User: What surface does this nanobody cover on its target, a BrnT family toxin from Dyadobacter?

Target: MIEFEWDQNNIKHVCDDYPERGNTVFGVESVFYDPDFLVTSKRLIRGELRYYAVGVNSLEMVKAVVYTISGTKVRPISCWPANKQTKRYYYENRKN

Starting nanobody: EVQLVESGGGLVQAGGSLRLSCVASGITLRGSLLAWYRQPPGNERDWVATILASATDYADSVKGRFTVSRDNAKNTLYLQMNSLEPEDTATYYCWDSKEKIWGQGTLVTVSS

In silico complex, binder last:
């Protein structure tokens, strides 16, 4: 299983600050196990490389995520429901 | 049965290049976080590089010289090693996060 990095700061931002999104630690982690998980872009923010990606969670909902990698650990930064355009991109390009 | 098999190691002079391969059987590497580690003689196993989909990360000591990549159709993970230095001498292992398994390792020796 992938090792995820969670602390007070990213739990607050990912799960607690947007209760309408219904994010849980398990639910967010499940997006990263989608075999068709697809990186859409990356951005360097204050010296930290952040990846933007799309995948389906354990409830088959298409989610957009932002995350970083440090060694073999994944740190989720944000997670939200994918919009129509992002869903289309996911389904058209997921064979990579 | 699940296996990872590394190959491509050998003896190379400093400044040279090698490409390591890791072929998986019994599992598909698609969707896994995959990594390369190395164990220098008499030392602990150190992390080298990680790939998850197209996202990558590298140890500072190899950044700019090593490139990790994957070919899902061949179920294979690669490590391209350029500008090799004697301190890169180690047994190189691939690792799969899905099964938390290691390969048997392939020895890289870099001579001065």
């Amino acid at each position: 299983m992938i090792e995820f990095e969670w602390d007070q700061n990213n739990i607050k931002h990912v799960c607690d600050d947007y209760p309408e999104r219904g994010n849980t630690v398990f639910g967010v982690e499940s997006v990263f196990y989608d075999p068709d998980f697809l990186v859409t872009s990356k951005r360097l923010i204050r010296g930290e490389l952040r990846y933007y990606a799309v995948g389906v969670n354990s409830l088959e909902m298409v989610k957009a995520v932002v995350y970083t990698i440090s060694g073999t650990k994944v740190r989720p930064i944000s997670c939200w429901p994918a919009n129509k355009q992002t869903k289309r991109y996911y389904y058209e390009n997921r064979k990579n | 049965e699940v296996q990872l098999v590394e190959s491509g190691g050998g003896l190379v002079q400093a400044g040279g290049s090698l490409r390591l391969s890791c072929v998986a059987s019994g599992i598909t590497l698609r969707g896994s976080l995959l990594a390369w580690y190395r164990q220098p003689p008499g030392n602990e196993r150190d992390w080298v590089a990680t790939i998850l989909a197209s996202a990558t990360d590298y140890a500072d000591s190899v950044k700019g010289r090593f490139t990790v990549s994957r070919d899902n159709a061949k179920n294979t993970l690669y490590l391209q090693m350029n500008s090799l230095e004697p301190e890169d001498t180690a047994t190189y292992y691939c690792w799969d996060s899905k099964e938390k398994i290691w390969g048997q390792g392939t020895l890289v020796t870099v001579s001065s």

Reply: It covers a largely hydrophobic patch formed by the target's F37, Y51, Y67 and I69, along with the G71–T72 loop, the N-terminal M1 and I2, and a polar site around D36. Numbering is sequential along each chain rather than by an antibody scheme. All structures, and all gains and losses in binding, are computed rather than measured.

User: Tell me whether editing the nanobody with A55S and K98V affects how it binds.

Reply: It seems to: predicted binding weakens sharply. In the starting design, our baseline, A55 in CDR2 rests against target Y51 and Y67, while K98 in CDR3 only grazes target M1. The variant has no reliable pose, so its contacts cannot show which edit is responsible.

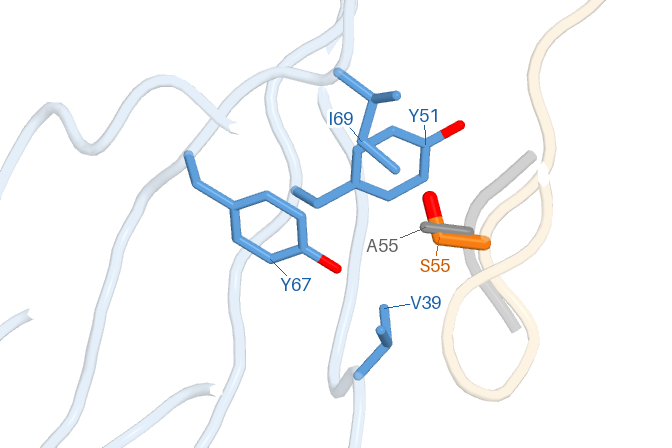
A55S is overlaid on the baseline pose, with the old side chain gray, the new one orange, and target V39, Y51, Y67 and I69 blue. Only one of the repeated predictions is pictured each time, with dashes for its possible hydrogen bonds; the text goes by what most predictions agree on, which may be fewer bonds.

User: Is the variant with K98V and K100N an upgrade or a downgrade?

Reply: A predicted upgrade, and it becomes the baseline. V98 forms a backbone-to-backbone hydrogen bond with target M1 and leans on target Y33, while N100 gives up the lysine's contact with M1. Elsewhere, binder R30 gains contact with target P35. Valine favors an extended backbone and may suit this nonpolar corner, though either edit could contribute.

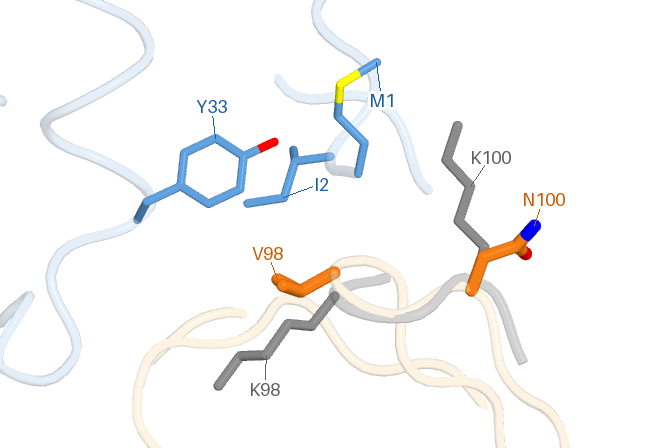
K98V and K100N are shown with target M1, I2 and Y33.

User: Consider A55S alone. Does it raise, lower or preserve binding?

Reply: It lowers predicted binding greatly, leaving no dependable pose. Alanine's methyl group lies against target Y51 and Y67, and adding a hydroxyl may be costly if, in this particular CDR2 sequence, it cannot reach a hydrogen-bond partner.

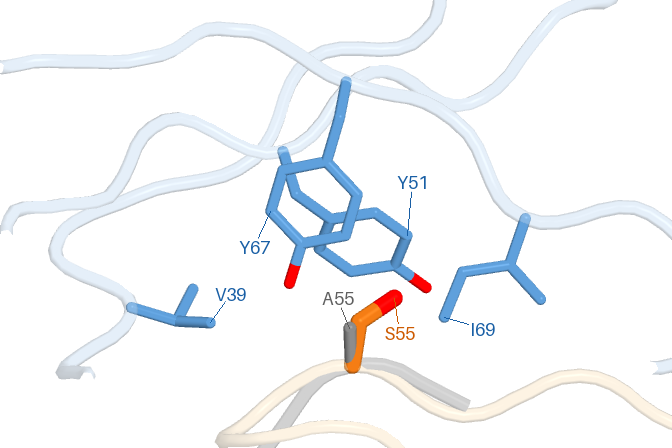
A55S is overlaid on the baseline pose beside target Y51, Y67 and I69.

User: Might the variant combining A55S and D57A be expected to bind more poorly?

Reply: No; it should bind better, and both edits join the baseline. S55 stays against both target tyrosines and hydrogen-bonds to Y67. A57 trades aspartate's hydrogen bond to the target G71 backbone for packing against target I69, which binder T50 now touches too. Three packing contacts go: binder R30, L52 and V98 with target P35, Y67 and Y33, respectively.

Since A55S alone fares so badly, its effect evidently depends on position 57. Removing a charge beside I69 may let the loop settle where the serine finds a partner.

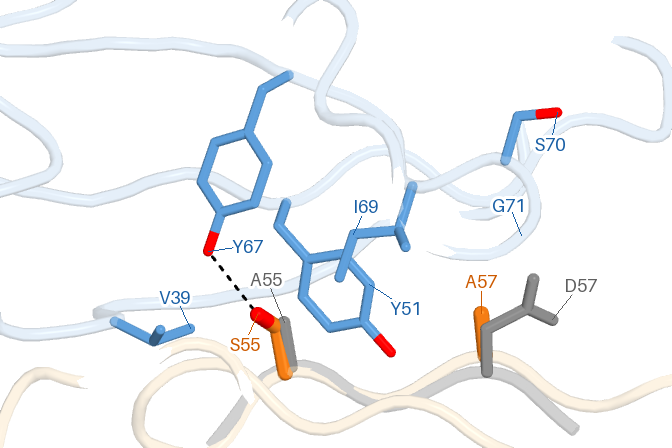
A55S and D57A are shown with target Y51, Y67, I69 and G71.

User: Would the S97A variant be preferred over the baseline for engaging the target?

Reply: Yes, it is predicted to bind better, and the edit is carried forward. A97 in CDR3 keeps the backbone hydrogen bond with target M1 and adds contact with target I2. Its neighbor V98 also gains contact with target I2 and Y33. Dropping the hydroxyl probably makes a better match for these hydrophobic side chains.

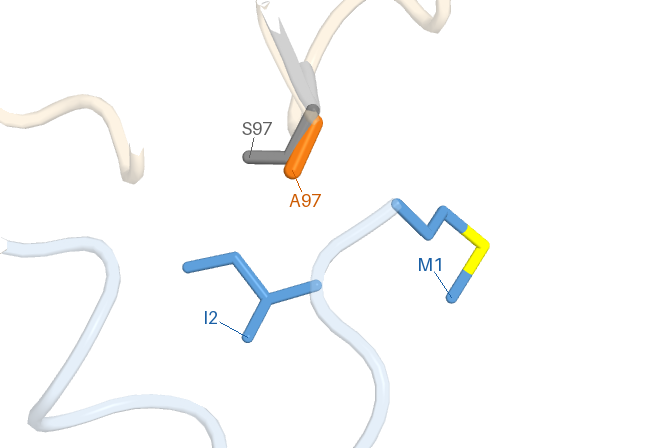
S97A is shown with target M1 and I2.

User: Tell me whether L52M with S54D affects binding.

Reply: It seems to: modelled binding falls steeply. In the baseline's CDR2, L52 sits against target F37 and S54 just brushes target V39. No convincing pose emerges for the variant. Flexible methionine may fit less snugly, or aspartate may bring charge too near a nonpolar surface.

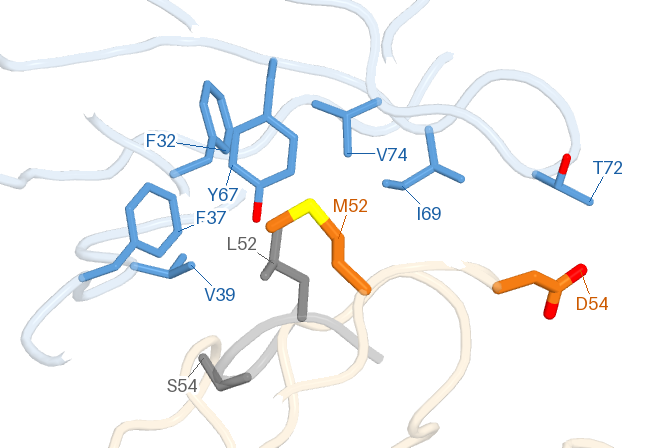
L52M and S54D are shown with target F37, V39 and Y67.

User: Is the variant with A35L and A97W an upgrade or a downgrade?

Reply: A large predicted downgrade, with no trustworthy pose. Binder A35 scarcely reaches target T72, while A97 lies directly against target M1 and I2. Both edits add considerable bulk, so crowding at either site is plausible.

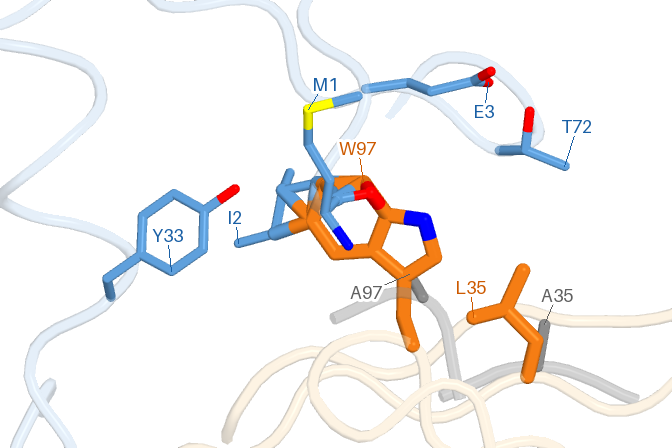
A97W and A35L are shown with target M1, I2, Y33 and T72.

User: Consider R30A with S55A. Does the pair raise, lower or preserve binding?

Reply: It lowers computed binding by a wide margin. R30 in CDR1 makes a salt bridge with target D36 and hydrogen bonds to the backbone of target P35 and R94. Alanine loses all of these and only skims target P35 and K95. A55 still touches both target tyrosines but cannot hydrogen-bond to Y67. Binder L52 regains contact with that tyrosine, apparently too little to offset the lost polar bonds.

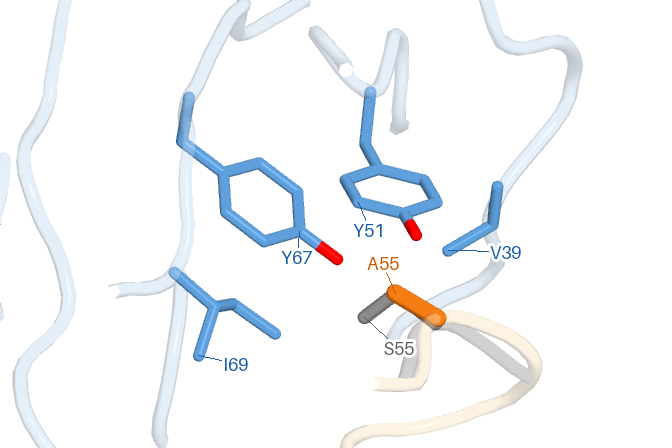
S55A is shown with target V39, Y51, Y67 and I69.

User: Might the variant with S55A and V98K be expected to bind more poorly?

Reply: Yes, poorer binding is expected. Again the hydrogen bond to target Y67 goes, and binder L52 touches that ring. K98 keeps its contacts with target M1 and Y33 and adds a hydrogen bond to the Y33 backbone, but loses target I2. The drop is smaller than in the previous variant, which shares S55A, suggesting that losing binder R30 carries a cost of its own.

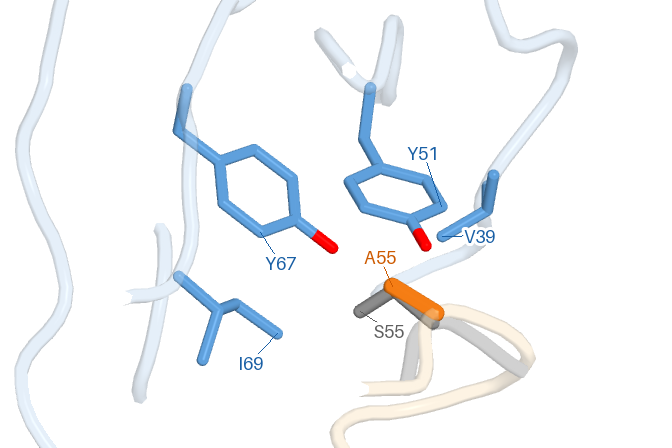
S55A appears beside target Y51, Y67 and I69.

User: Would the S54F variant be preferred over the baseline?

Reply: No, the baseline is predicted to bind far better. Binder S54 has only glancing contact with target V39, but that need not mean there is room for a ring. Phenylalanine may clash or distort CDR2, although without a reliable pose the cause is uncertain.

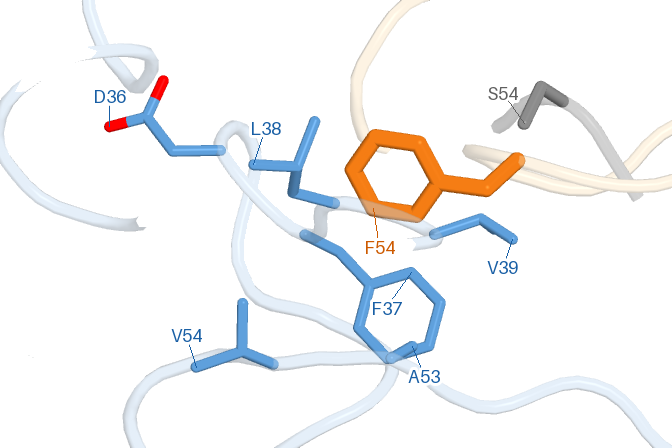
S54F is overlaid on the baseline pose near target D36, F37, L38 and V39.

User: Tell me whether L52V affects binding.

Reply: It seems to: predicted binding becomes much weaker, and the variant cannot be placed with confidence. Valine is hydrophobic too, but it is shorter than leucine and branches closer to the backbone. The contact with target F37 probably depends on reach and shape as well as on being nonpolar.

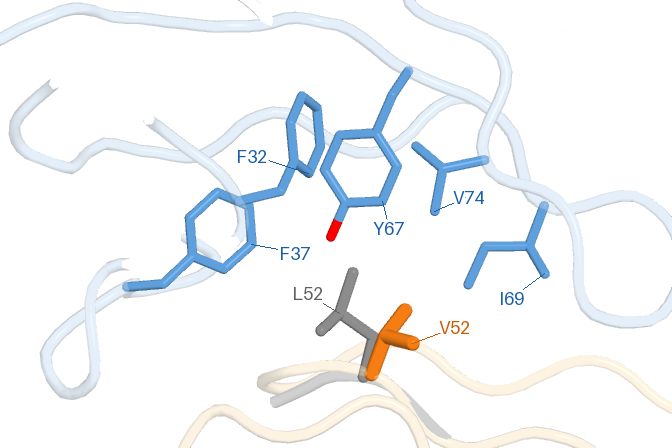
L52V is overlaid on the baseline pose among target F32, F37, Y67, I69 and V74.

User: Is the variant with A35P and V98H an upgrade or a downgrade?

Reply: A severe downgrade in the predictions, with no settled pose. Proline at binder position 35, near target T72, removes a backbone hydrogen-bond donor and could disturb the nanobody's fold. Histidine puts a larger, more polar group where valine meets target I2 and Y33. Either could explain the loss.

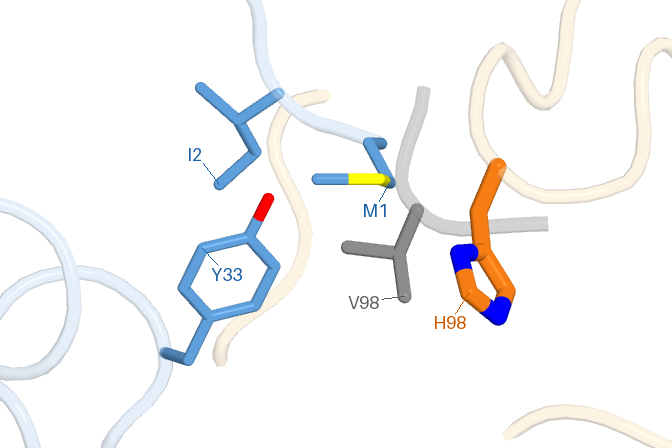
V98H is overlaid on the baseline pose beside target M1, I2 and Y33.

User: Consider L34T with S55A. Does the pair raise, lower or preserve binding?

Reply: It lowers expected binding greatly. A55 keeps target Y51 but loses both the packing and the hydrogen bond with target Y67. Binder position 34 has no lasting target contact before or after, so contacts cannot explain its part. The leucine may support CDR1 from within the fold.

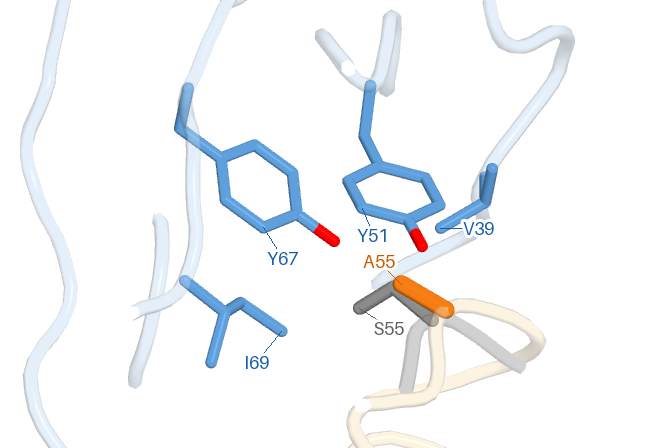
S55A is drawn with target V39, Y51, Y67 and I69.

User: Might the variant with L33N and S55V be expected to bind more poorly?

Reply: Yes, much poorer binding is expected, and no credible pose emerges. Binder L33 lies against target I2 and T72, a contact that polar asparagine probably serves poorly. Valine at 55 adds a branch beside the target tyrosines and has no hydroxyl to offer Y67. The two effects cannot be separated here.

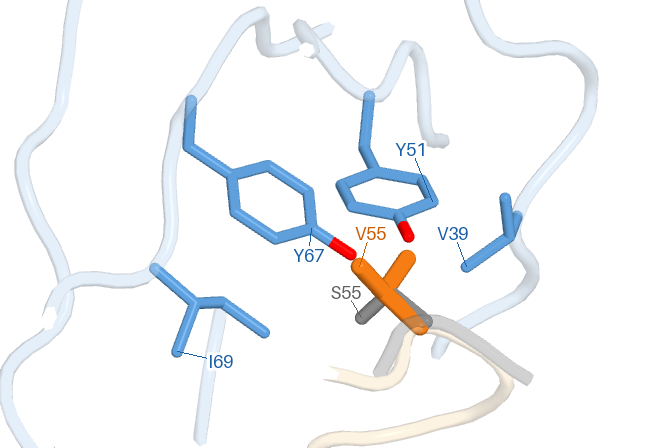
S55V is overlaid on the baseline pose beside target Y51, Y67 and I69.

User: Would the variant with T56L and A97V be preferred over the baseline?

Reply: No, the baseline should bind better. L56 keeps the hydrogen bond to target Y51, which runs through the binder's backbone. V97 likewise keeps its bond with target M1, but its packing shifts from target I2 to T72. That shift may be unfavorable, though the leucine could have a cost that the contacts do not show.

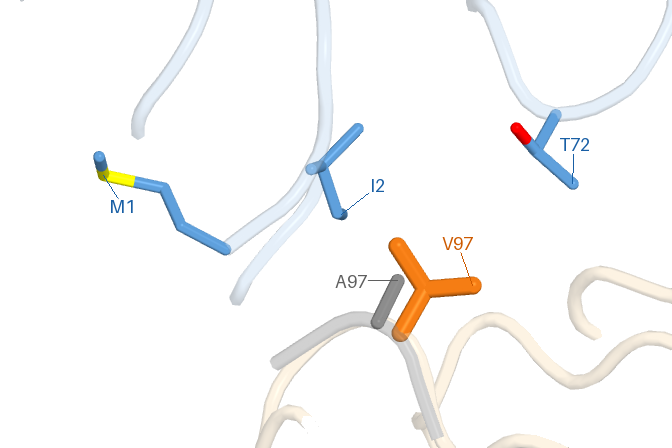
A97V is shown with target M1, I2 and T72.

User: Tell me whether L33F with A53L affects binding.

Reply: It seems to: computed binding weakens drastically, and the pose is uncertain. Binder L33 already fits against target I2 and T72, and binder A53 lightly touches target F37 and V39. Both replacements stay hydrophobic, so excess size is a plausible problem at one or both sites.

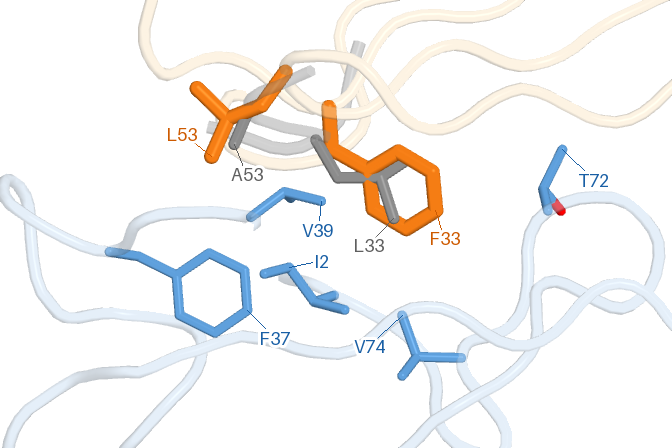
L33F and A53L are shown with target I2, F37, V39 and T72.

User: Is the T50Y variant an upgrade or a downgrade?

Reply: A major predicted downgrade. T50 in CDR2 does two jobs, touching target I69 and hydrogen-bonding to the target G71 backbone. Tyrosine carries its hydroxyl much farther out, on a ring that probably cannot fit there, though there is no dependable pose to confirm this.

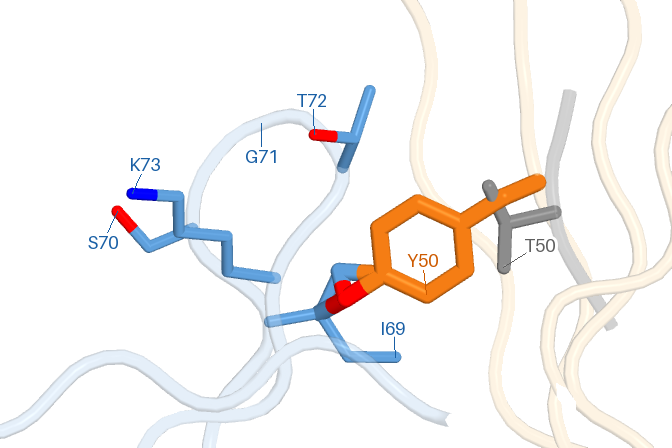
T50Y is shown with target I69, S70, G71 and T72.

User: Which design comes out best overall?

Reply: The one carrying A55S, D57A, S97A, K98V and K100N. It is predicted to bind far better than the starting nanobody, and its interface is modelled with confidence.

Its sequence: EVQLVESGGGLVQAGGSLRLSCVASGITLRGSLLAWYRQPPGNERDWVATILASSTAYADSVKGRFTVSRDNAKNTLYLQMNSLEPEDTATYYCWDAVENIWGQGTLVTVSS

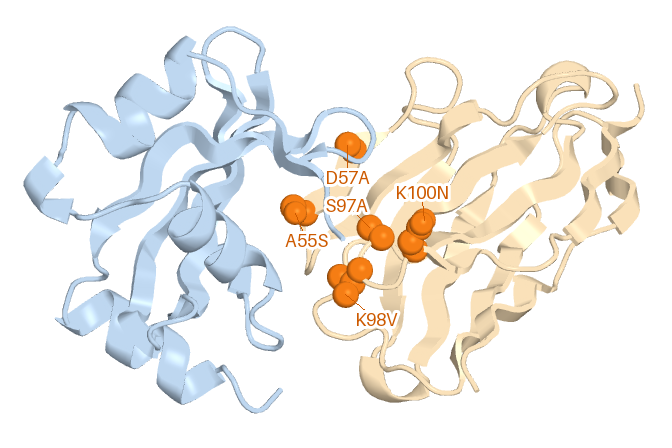
The whole final complex is shown with the target pale blue, the binder pale orange, and side chains that differ from the start as orange spheres.

User: What does this target want from a binder?

Reply: The predictions favor compact side chains against its hydrophobic surfaces, with well-placed hydrogen bonds. In CDR2, that means threonine at 50 for target I69 and G71, leucine at 52 for target F37, and serine at 55 for target Y67, paired with alanine at 57 against I69. The backbone at 56 holds target Y51.

In CDR3, they favor small nonpolar residues, alanine at 97 and valine at 98, which bond to target M1 through the backbone and cover I2. Only S97A shows its benefit as a single edit. In CDR1, they favor arginine at 30 for target D36 and leucine at 33 for target I2 and T72. Binder Y37, W47 and W95 also line the target's G71–T72 loop, but no variant tests them.

The predictions argue against shortening binder L52, placing aromatic rings at 50 or 54, and using serine at 55 while aspartate remains at 57. More tentatively, because the evidence comes from paired edits, they disfavor removing R30, disturbing L33, L34 or A35, and adding bulk at 53 or 97.